# Reading an antibody interface on a Devosia DUF4189 protein

The starting design is an antibody Fv, a pair of heavy-chain and light-chain variable domains. Its target is a DUF4189 domain-containing protein from an unclassified Devosia, possibly just one domain of it. All structures and binding outcomes here are computed predictions, not measurements.

Target sequence: MRQTVLAALLMLAGLLGTMREAVAYTAVAVSGSLAYGFCNNMQSQGEADSCALSYCQQGAADPDTCAIGLRSEPTGNYALAIGGGSWGVAMGQSQADADRDALGYCANSACAVVARWTEGIVRGN

Starting design: VH: QVQLVQSGAEVKKPGSSVKVSCKASGGTVLLYGISWVRQAPGQGLEWMGSILLIFGTTNYAQKFQGRVTITADESTSTAYMELSSLRSEDTAVYYCARSQNNHLLHWGQGTLVTVSS VL: DIQMTQSPSSVSASVGDRVTITCRASQGIDKGLNWYQQKPGKAPKLLIYAADYLRSGVPSRFSGSGSGTDFTLTISSLQPEDFATYYCQQIGSGVTFGQGTKVEIK

Folding the sequences together gives this model.
């Protein structure tokens, strides 16, 4: 193999590696009946949205109501809790804090964390 | 950071209507509601109703059913509360608040509506 | 609608006192109760949600307890900045505020 072909392949592999690490997209879709879809580590926001909507639609009794409810920031730990006809979303400096606060915003003894994800480091709202 | 900016103070005559706007900005959580809470001078907080922005679904307190209409423009992140058939006892500060499952996390600055002849 | 009975309507207290405020719901509301603080001329501020969850940035002297129908907000050692009006809010079925409790300097 010639040096120019090898160099081009190495440059392409390096570019693809840095693109994945620099840009990772997440989306959460929710239906009116609180079915959900969650997708992370996508290459674009459009792909993340489509993926999350698809999972929501597959699980929902009311698939036409599925809509994007959350898109990731490059910041913090996130949790989604659902139960008792209720829901909560939170972000925290740790996954334990995000889980706790999501359960708190869900505010029902039947609530459970159904999705977790992380982005870069973030100060909570 | 989340910010809510409400429209300015209004003076209205009895029998008329008022429409207050609430523009939300900041944050990335799209699954939220806008609630409307009023407070008459020297009185407590009174919940009027809410809208869940992504679905457009509304809930109204029974006291205001038939007089209040809450709408939203999702493209501008703006909610509106319209109160009709105004009476002098409707004089109050009207707050909007961004909510997660009716937890009122971020509040607007308030809009004074005065109903007088 | 669920009725919320908040008591007392006012409390006269000194810095360092323990202050207790109660709310009772006319029906069970599970953990669906929040506490707000409001200072004159300001919008309310959420302190406690889901009965006993302390919001980030709220001092640890504030605590909440209860479930079902009976709920309590406690300020363990009152500070000068805690003189305000406190409201409970139920979210179990619809939304209802209590009538408020004014905490005043003695």
């Amino acid at each position: 193999m010639r040096q120019t072909v090898l160099a081009a392949l190495l440059m392409l592999a390096g570019l693809l590696g840095t693109m994945r690490e620099a840009v990772a997209y997440t989306a959460v879709a929710v239906s009116g009946s609180l079915a959900y879809g969650f997708c992370n580590n996508m290459q674009s926001q459009g792909e993340a949205d489509s993926c999350a909507l698809s999972y929501c639609q597959q699980g929902a009794a009311d698939p036409d109501t599925c809509a994007i409810g959350l898109r990731s920031e490059p910041t913090g730990n996130y949790a989604l809790a659902i139960g008792g006809g209720s829901w909560g979303v939170a972000m925290g400096q740790s996954q334990a804090d995000a889980d706790r606060d999501a359960l708190g915003y869900c505010a029902n003894s039947a609530c459970a964390v159904v999705a977790r994800w992380t982005e870069g480091i973030v100060r909570g709202n | 950071q989340v910010q809510l900016v409400q429209s300015g103070a209004e003076v209205k005559k009895p029998g008329s209507s008022v429409k207050v706007s609430c523009k939300a900005s900041g944050g990335t959580v799209l699954l939220y509601g806008i609630s409307w809470v009023r407070q008459a001078p020297g009185q407590g907080l009174e919940w009027m109703g809410s809208i869940l922005l992504i679905f457009g679904t509304t809930n109204y307190a029974q006291k205001f059913q038939g007089r209040v209409t809450i709408t939203a423009d999702e493209s501008t992140s703006t909610a509106y509360m319209e109160l009709s058939s105004l009476r002098s006892e409707d004089t109050a500060v009207y707050y909007c608040a961004r909510s997660q499952n009716n937890h009122l996390l971020h509040w607007g600055q308030g809009t004074l509506v005065t109903v007088s002849s | 609608d669920i009725q919320m009975t908040q008591s007392p309507s006012s409390v006269s207290a000194s810095v360092g006192d323990r202050v207790t405020i109660t709310c009772r719901a006319s029906q069970g509301i599970d953990k669906g109760l929040n506490w707000y603080q409001q200072k004159p001329g300001k919008a309310p501020k959420l302190l406690i949600y889901a009965a006993d969850y302390l919001r980030s940035g709220v001092p640890s002297r504030f605590s909440g307890s209860g479930s079902g129908t009976d709920f309590t907000l406690t300020i363990s050692s009152l500070q000068p900045e805690d003189f305000a009006t406190y409201y409970c809010q139920q979210i179990g079925s619809g939304v209802t505020f209590g009538q408020g409790t004014k905490v005043e300097i003695k």

Numbering runs sequentially along each chain, without an antibody numbering scheme.

The Fv lies across the target's strands and a neighbouring helix. In the CDR-H1 loop, heavy-chain L30 and L31 form backbone hydrogen bonds with target G69, while CDR-H3 gathers around Y105 on the target helix. Light-chain Y49, A50 and Y53 line that helix, and light-chain D30 reaches target N108 and S109 in the loop beyond.

## 1. Heavy-chain L30Y/L31F and light-chain Y53R

Predicted affinity after these substitutions stands below that of the starting design. Heavy-chain Y30 loses the backbone hydrogen bond to target G69, whereas F31 keeps leucine's contacts with target V30, G69 and W87. Light-chain R53 trades packing against target R100 for a hydrogen bond to its backbone. Either altered contact could contribute, and the start remains the working design.

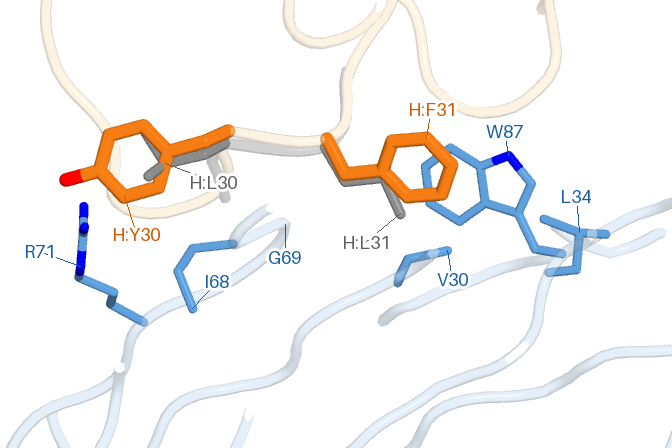
Heavy-chain L30Y/L31F near target V30, G69, R71 and W87, with old side chains gray, new ones orange and target residues blue. The close-ups each come from a single predicted structure, whose polar contacts are dashed; a bond that most other predictions lack is treated as absent in the text.

## 2. Heavy-chain L31F and light-chain D30G/Y53R

For this variant, predicted binding deteriorates sharply. Glycine removes the light-chain D30 side chain, at a position that hydrogen-bonded to target S109. That is a plausible cost, but the antibody cannot be placed reliably, so there are no new contacts to interpret.

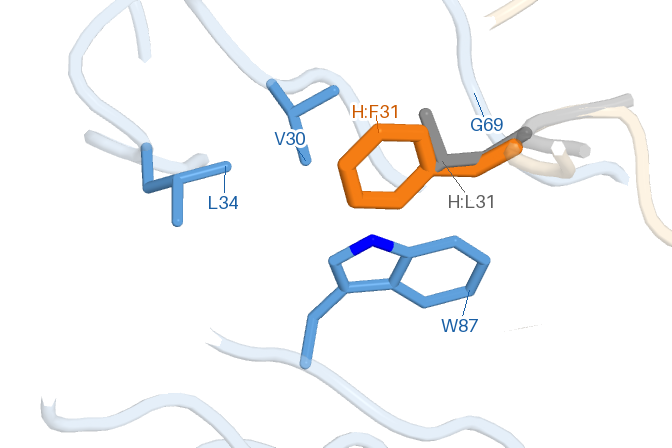
Heavy-chain L31F beside target V30, L34, G69 and W87.

## 3. Light-chain D30F/G32N/Y49Q

Following D30F/G32N/Y49Q, the target is expected to be bound less well than by the working design. The light chain gives up its aspartate at target S109, adds bulk near target A107, and loses the tyrosine that hydrogen-bonded to target D101. The resulting binding geometry is uncertain, and no single substitution can take the blame.

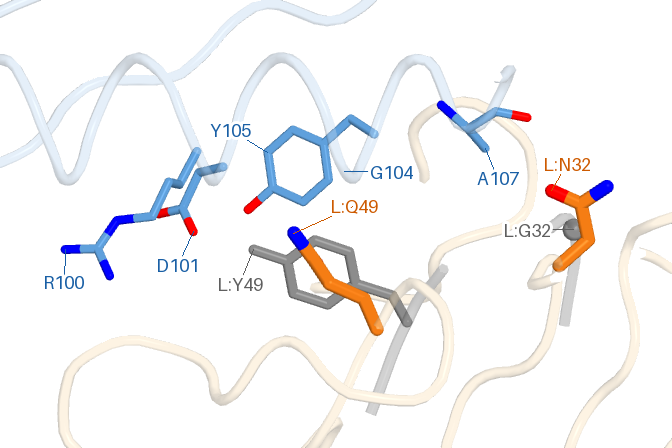
Light-chain G32N/Y49Q with target R100, D101, G104, Y105 and A107.

## 4. Heavy-chain H103Q

The H103Q substitution boosts predicted affinity. Like histidine, glutamine rests against target Y105, but its hydrogen bond goes to the backbone of target G104 instead of Y105. The flexible amide may fit this end of the helix better than a rigid ring does. Although heavy-chain N101 loses its hydrogen bond to target S86, this variant becomes the working design.

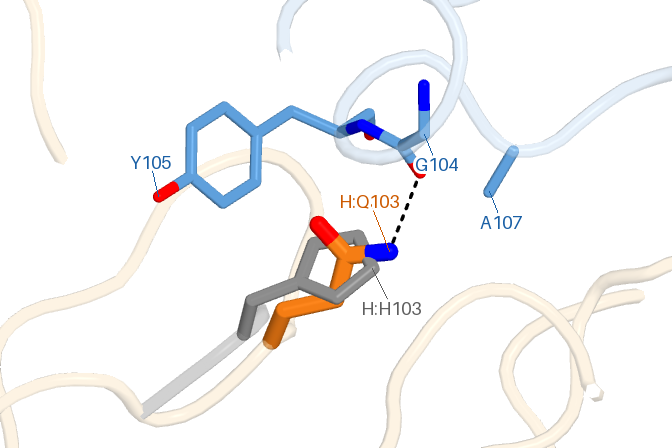
Heavy-chain H103Q beside target G104, Y105 and A107.

## 5. Light-chain Y53R

The computed effect of Y53R alone is weaker binding. Tyrosine lay against target R100 and G104; arginine keeps the G104 contact and hydrogen-bonds to the R100 backbone. In the heavy chain, N101 regains its bond to target S86 while Q103 loses its bond to target G104. A flat ring may suit this surface better than a positive charge beside the target's own arginine.

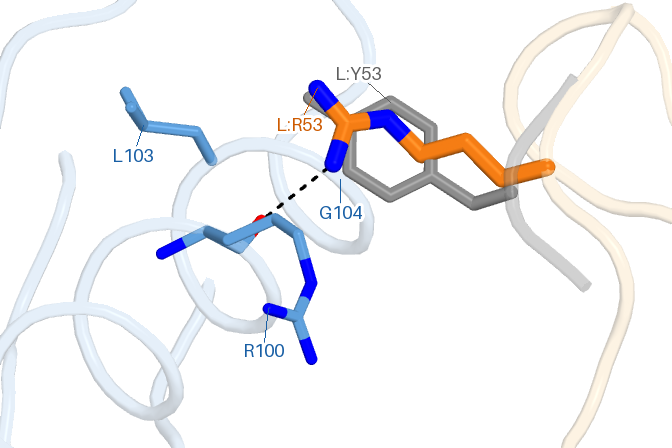
Light-chain Y53R beside target R100, L103 and G104.

## 6. Light-chain Y53D

I'd call Y53D a loser for predicted binding, by a wide margin. An acid might seem a natural partner for target R100, but the short aspartate only grazes R100 and G104 and forms no salt bridge. With both charges faring worse than tyrosine, covering the helix appears to matter more than charge.

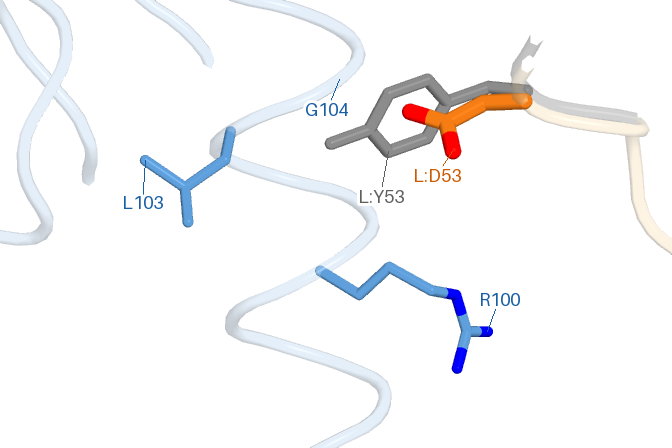
Light-chain Y53D beside target R100, L103 and G104.

## 7. Light-chain D30I

Predicted affinity after D30I falls far below that of the working design, and no dependable binding arrangement emerges. Aspartate sat against target N108 and S109, hydrogen-bonding to the serine's backbone and side chain. Isoleucine's hydrocarbon side chain cannot accept those bonds, which suggests that this polar contact helps anchor the light chain.

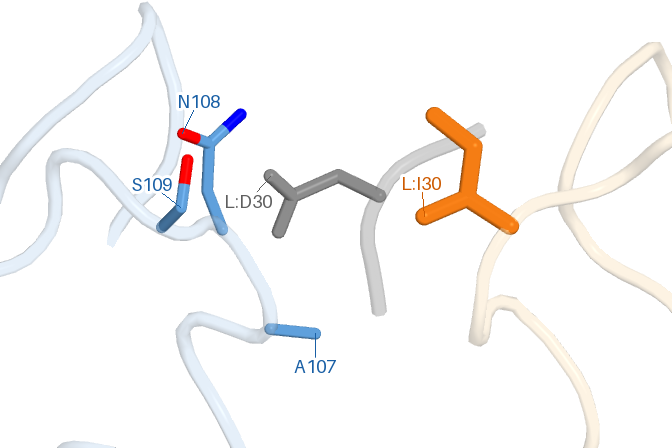
Light-chain D30I with target A107, N108 and S109.

## 8. Heavy-chain V29K

For the V29K variant, modelled binding stays about the same. Valine's packing against target L70 gives way to glancing contacts along the strand. Heavy-chain L30 shifts its packing from target G69 to L70, perhaps compensating, while heavy-chain L31 loses its backbone bond to G69. The substitution is not carried forward.

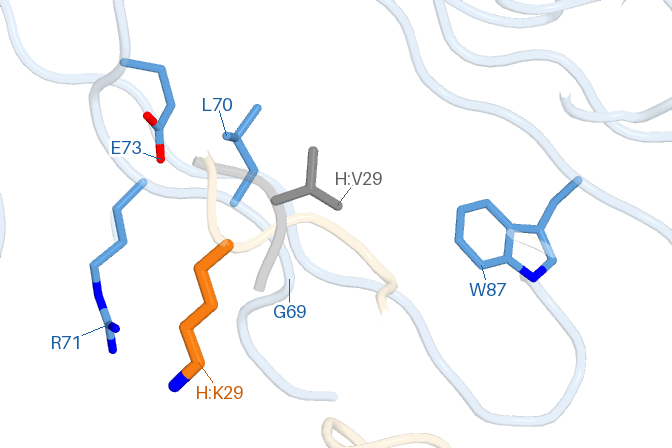
Heavy-chain V29K near target G69, L70, R71, E73 and W87.

## 9. Heavy-chain L30V and light-chain G32A/Y53V

Following these substitutions, the antibody is predicted to hold the target less well. Heavy-chain V30 preserves the contacts with target G69, and light-chain A32, like glycine, only brushes target A107. Light-chain V53 still meets target R100 but no longer covers G104. That loss is a reasonable suspect, though this variant does not isolate it.

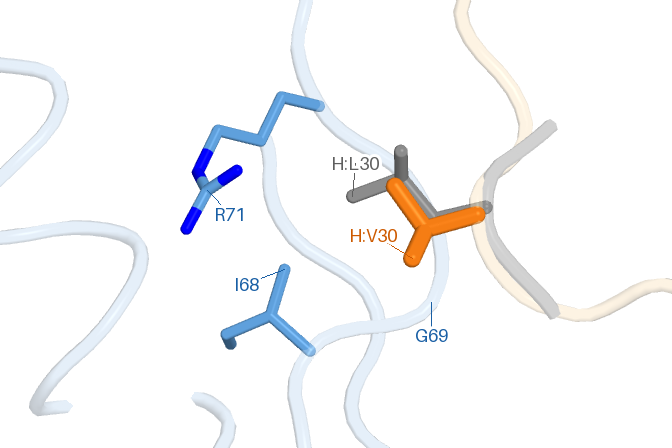
Heavy-chain L30V beside target I68, G69 and R71.

## 10. Heavy-chain L31N and light-chain D30N/Y49N

These substitutions severely compromise predicted affinity. Asparagine replaces a leucine against hydrophobic target V30 and W87, a charged partner for target S109, and an aromatic ring over target G104 and Y105. Any of these could hurt, but the modelled complex is too uncertain to show how.

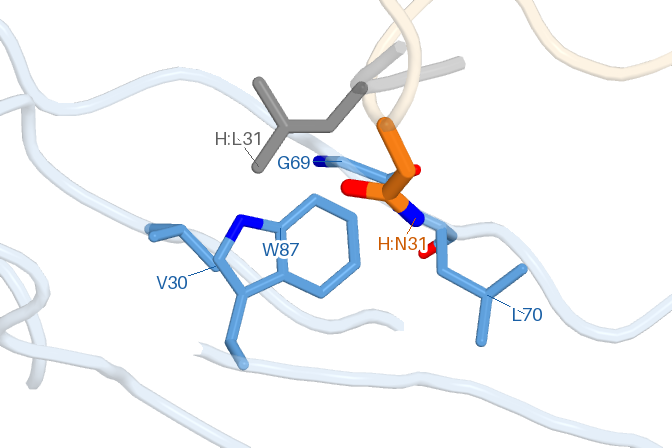
Heavy-chain L31N, with the variant laid onto the earlier design's pose, near target V30, G69, L70 and W87.

## 11. Heavy-chain L105I

The effect of L105I on predicted binding is negligible. Isoleucine leans on target Y105 as leucine did, so this contact seems to accept either branching pattern in a hydrophobic side chain of this size. The working design keeps leucine.

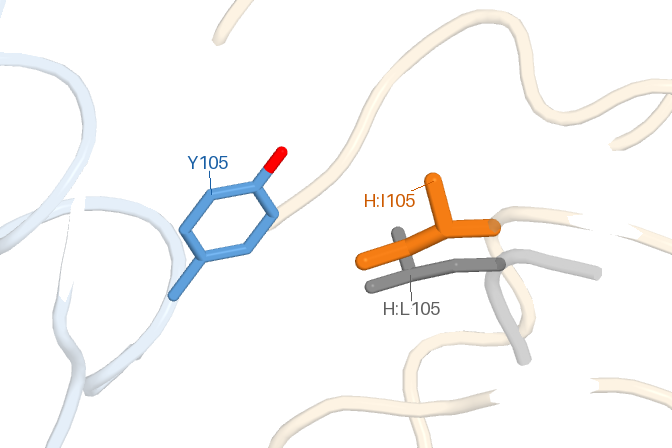
Heavy-chain L105I beside target Y105.

## 12. Heavy-chain I54V

I'd call I54V a winner for predicted binding. In CDR-H2, isoleucine only skimmed target A67 and I68, whereas the smaller valine settles against A67. Heavy-chain L31 gains contact with target V89 and heavy-chain L52 with target W87, though heavy-chain T28 leaves target P74. Trimming the side chain may let the neighbouring loops sit closer. I54V joins H103Q in the working design.

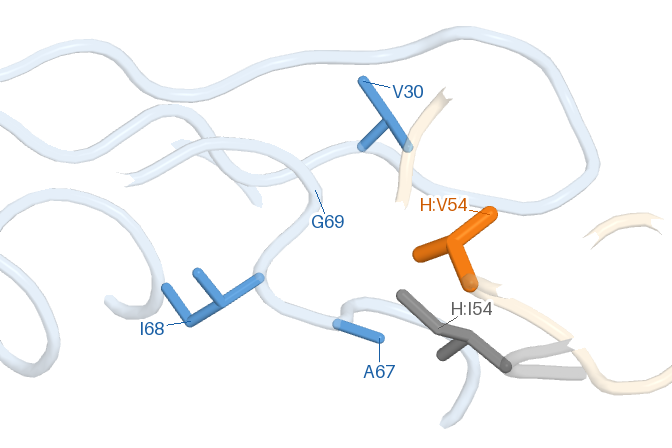
Heavy-chain I54V near target V30, A67, I68 and G69.

## 13. Light-chain Y53R

Predicted affinity after Y53R stands below that of the updated working design. Arginine again exchanges packing against target R100 for a bond to its backbone. The heavy chain also loses contacts: L52 with target W87, F55 with target G32, and Q103's hydrogen bond to target G104. The preference for tyrosine evidently survives the change in CDR-H2.

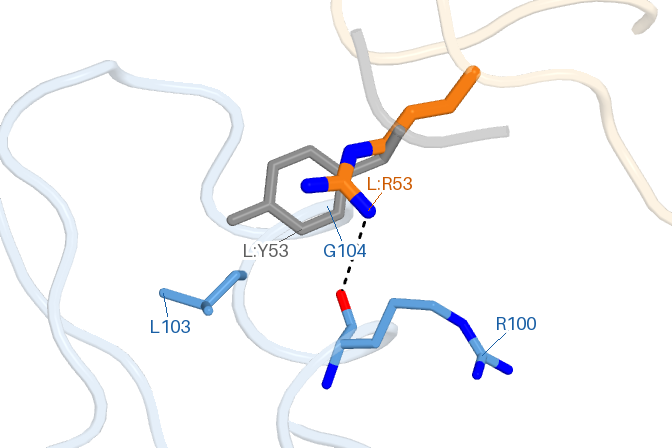
Light-chain Y53R with target R100, L103 and G104.

## 14. Heavy-chain L31V

For the L31V variant, computed binding is essentially unchanged. Leucine touched target V30, G69, W87 and V89, yet valine makes no lasting contact. Heavy-chain V29 and L30 also release target L70 and G69, while light-chain L54 gains a backbone hydrogen bond to target R100. The contacts do not explain why so much loss costs so little. The working design stays as it is.

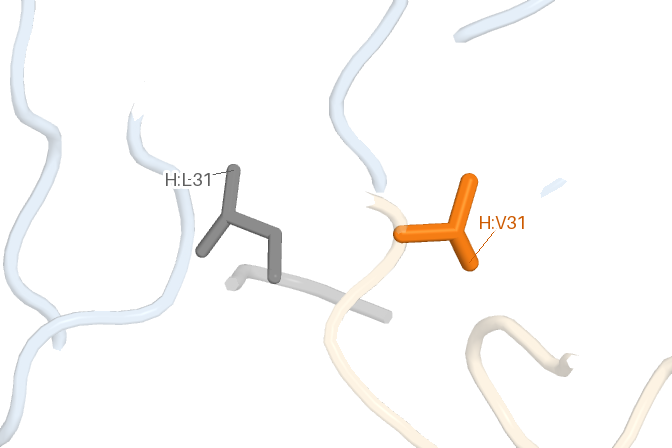
Heavy-chain L31V, with the old binder laid onto the new pose and no target residue close enough to draw.

## 15. Heavy-chain V29Y/L31V/F55A

Following V29Y/L31V/F55A, the target is expected to be bound better than by the working design. Where heavy-chain V29 met only target L70, tyrosine spreads across L70, S72, P74 and M91. Heavy-chain V31 has no stable contact, and A55 gives up phenylalanine's hold on target V30, S31, G32 and W87.

CDR-H1 appears to slide along the strand: the backbone bond from heavy-chain L30 moves from target G69 to R71, and heavy-chain T28 returns to target P74. The broad tyrosine may favor this seating and the smaller side chains may permit it, but the gain belongs to the combination. All three substitutions are carried forward.

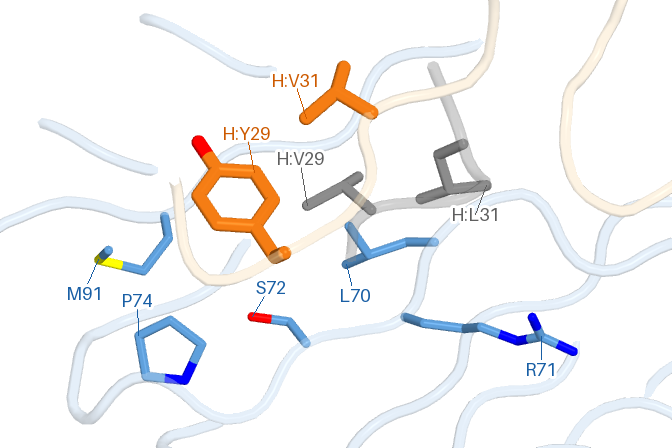
Heavy-chain V29Y/L31V, with the old binder laid onto the new pose, near target L70, R71, S72, P74 and M91.

## 16. Heavy-chain V54I/Q103H and light-chain Y53R

This combination greatly weakens predicted affinity. Heavy-chain I54 retains valine's contacts with target I68 and R71, while H103 stays against target Y105 but lacks the bond to G104. Light-chain R53 again bonds to the target R100 backbone in place of packing there. The drop is consistent with undoing two helpful substitutions while adding an unfavorable one, though their shares are unknown.

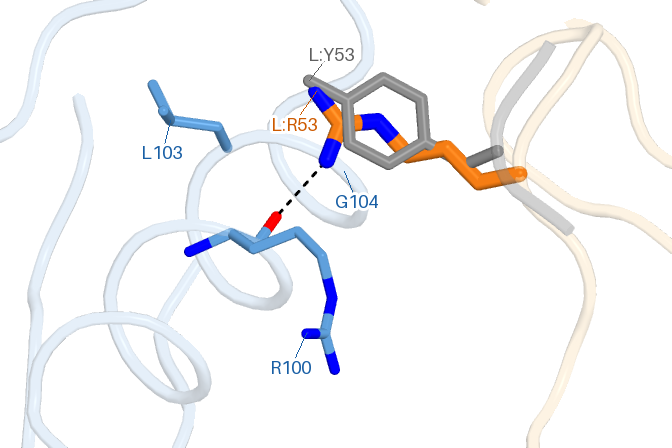
Light-chain Y53R near target R100, L103 and G104.

## 17. Light-chain D30P/Y53F/L54F

The modelled effect of D30P/Y53F/L54F is much weaker binding, with no trustworthy placement of the antibody. Proline removes the carboxylate facing target S109 and constrains the backbone. Y53F keeps the ring but drops its hydroxyl, and L54F enlarges a residue at the fringe of target R100. The earlier D30I result makes proline the likeliest culprit, without clearing either phenylalanine.

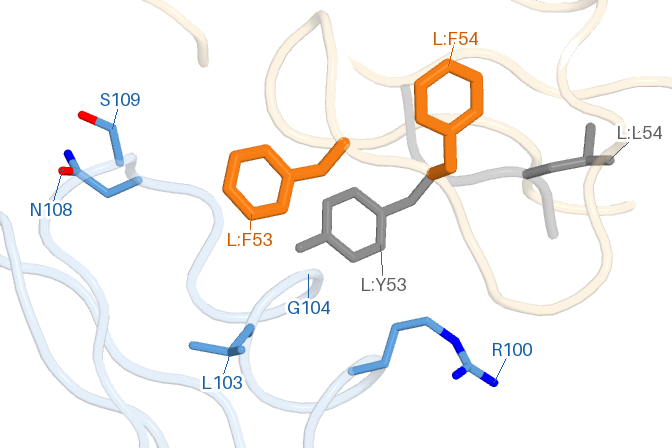
Light-chain Y53F/L54F with target R100, L103, G104, N108 and S109.

## What this target wants from a binder

The best design is variant 15, carrying heavy-chain V29Y/L31V/I54V/F55A/H103Q and the original light chain. Its predicted binding is far better than the starting design's, with moderate confidence in the modelled interface.

Final design: VH: QVQLVQSGAEVKKPGSSVKVSCKASGGTYLVYGISWVRQAPGQGLEWMGSILLVAGTTNYAQKFQGRVTITADESTSTAYMELSSLRSEDTAVYYCARSQNNQLLHWGQGTLVTVSS VL: DIQMTQSPSSVSASVGDRVTITCRASQGIDKGLNWYQQKPGKAPKLLIYAADYLRSGVPSRFSGSGSGTDFTLTISSLQPEDFATYYCQQIGSGVTFGQGTKVEIK

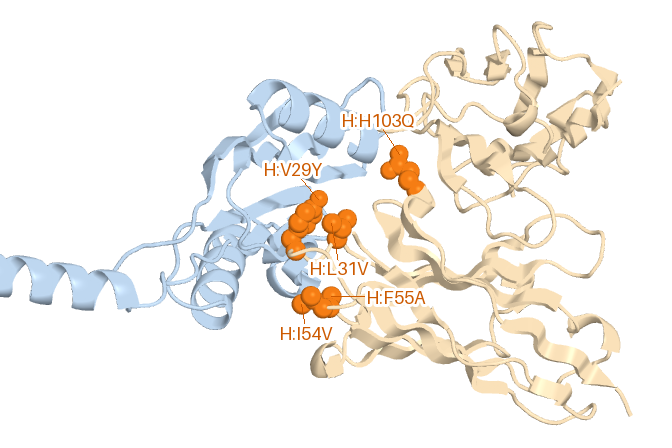
The whole final complex, with the target pale blue, the binder pale orange and side chains that differ from the start as orange spheres.

Along the target's helix and following loop, the predictions favor light-chain aspartate at position 30 to hydrogen-bond with target S109, and tyrosine at 53 to cover target R100, L103 and G104. Light-chain Y49 bonds to target D101, though its contribution is never isolated. Around target Y105, they favor heavy-chain glutamine over histidine at 103 and accept leucine or isoleucine at 105. Heavy-chain Q100 and N101 supply further hydrogen bonds but go untested.

The target's strands seem more accommodating. Here the predictions favor heavy-chain valine over isoleucine at 54, and a broad Y29 together with small V31 and A55. In that arrangement, target R71 pairs with the backbone of heavy-chain L30 and forms a salt bridge with heavy-chain E74.

The predictions argue against arginine or aspartate at light-chain 53, even when a new hydrogen bond appears. They also argue against replacing light-chain D30: every variant that does so loses both predicted affinity and a well-defined position on the target.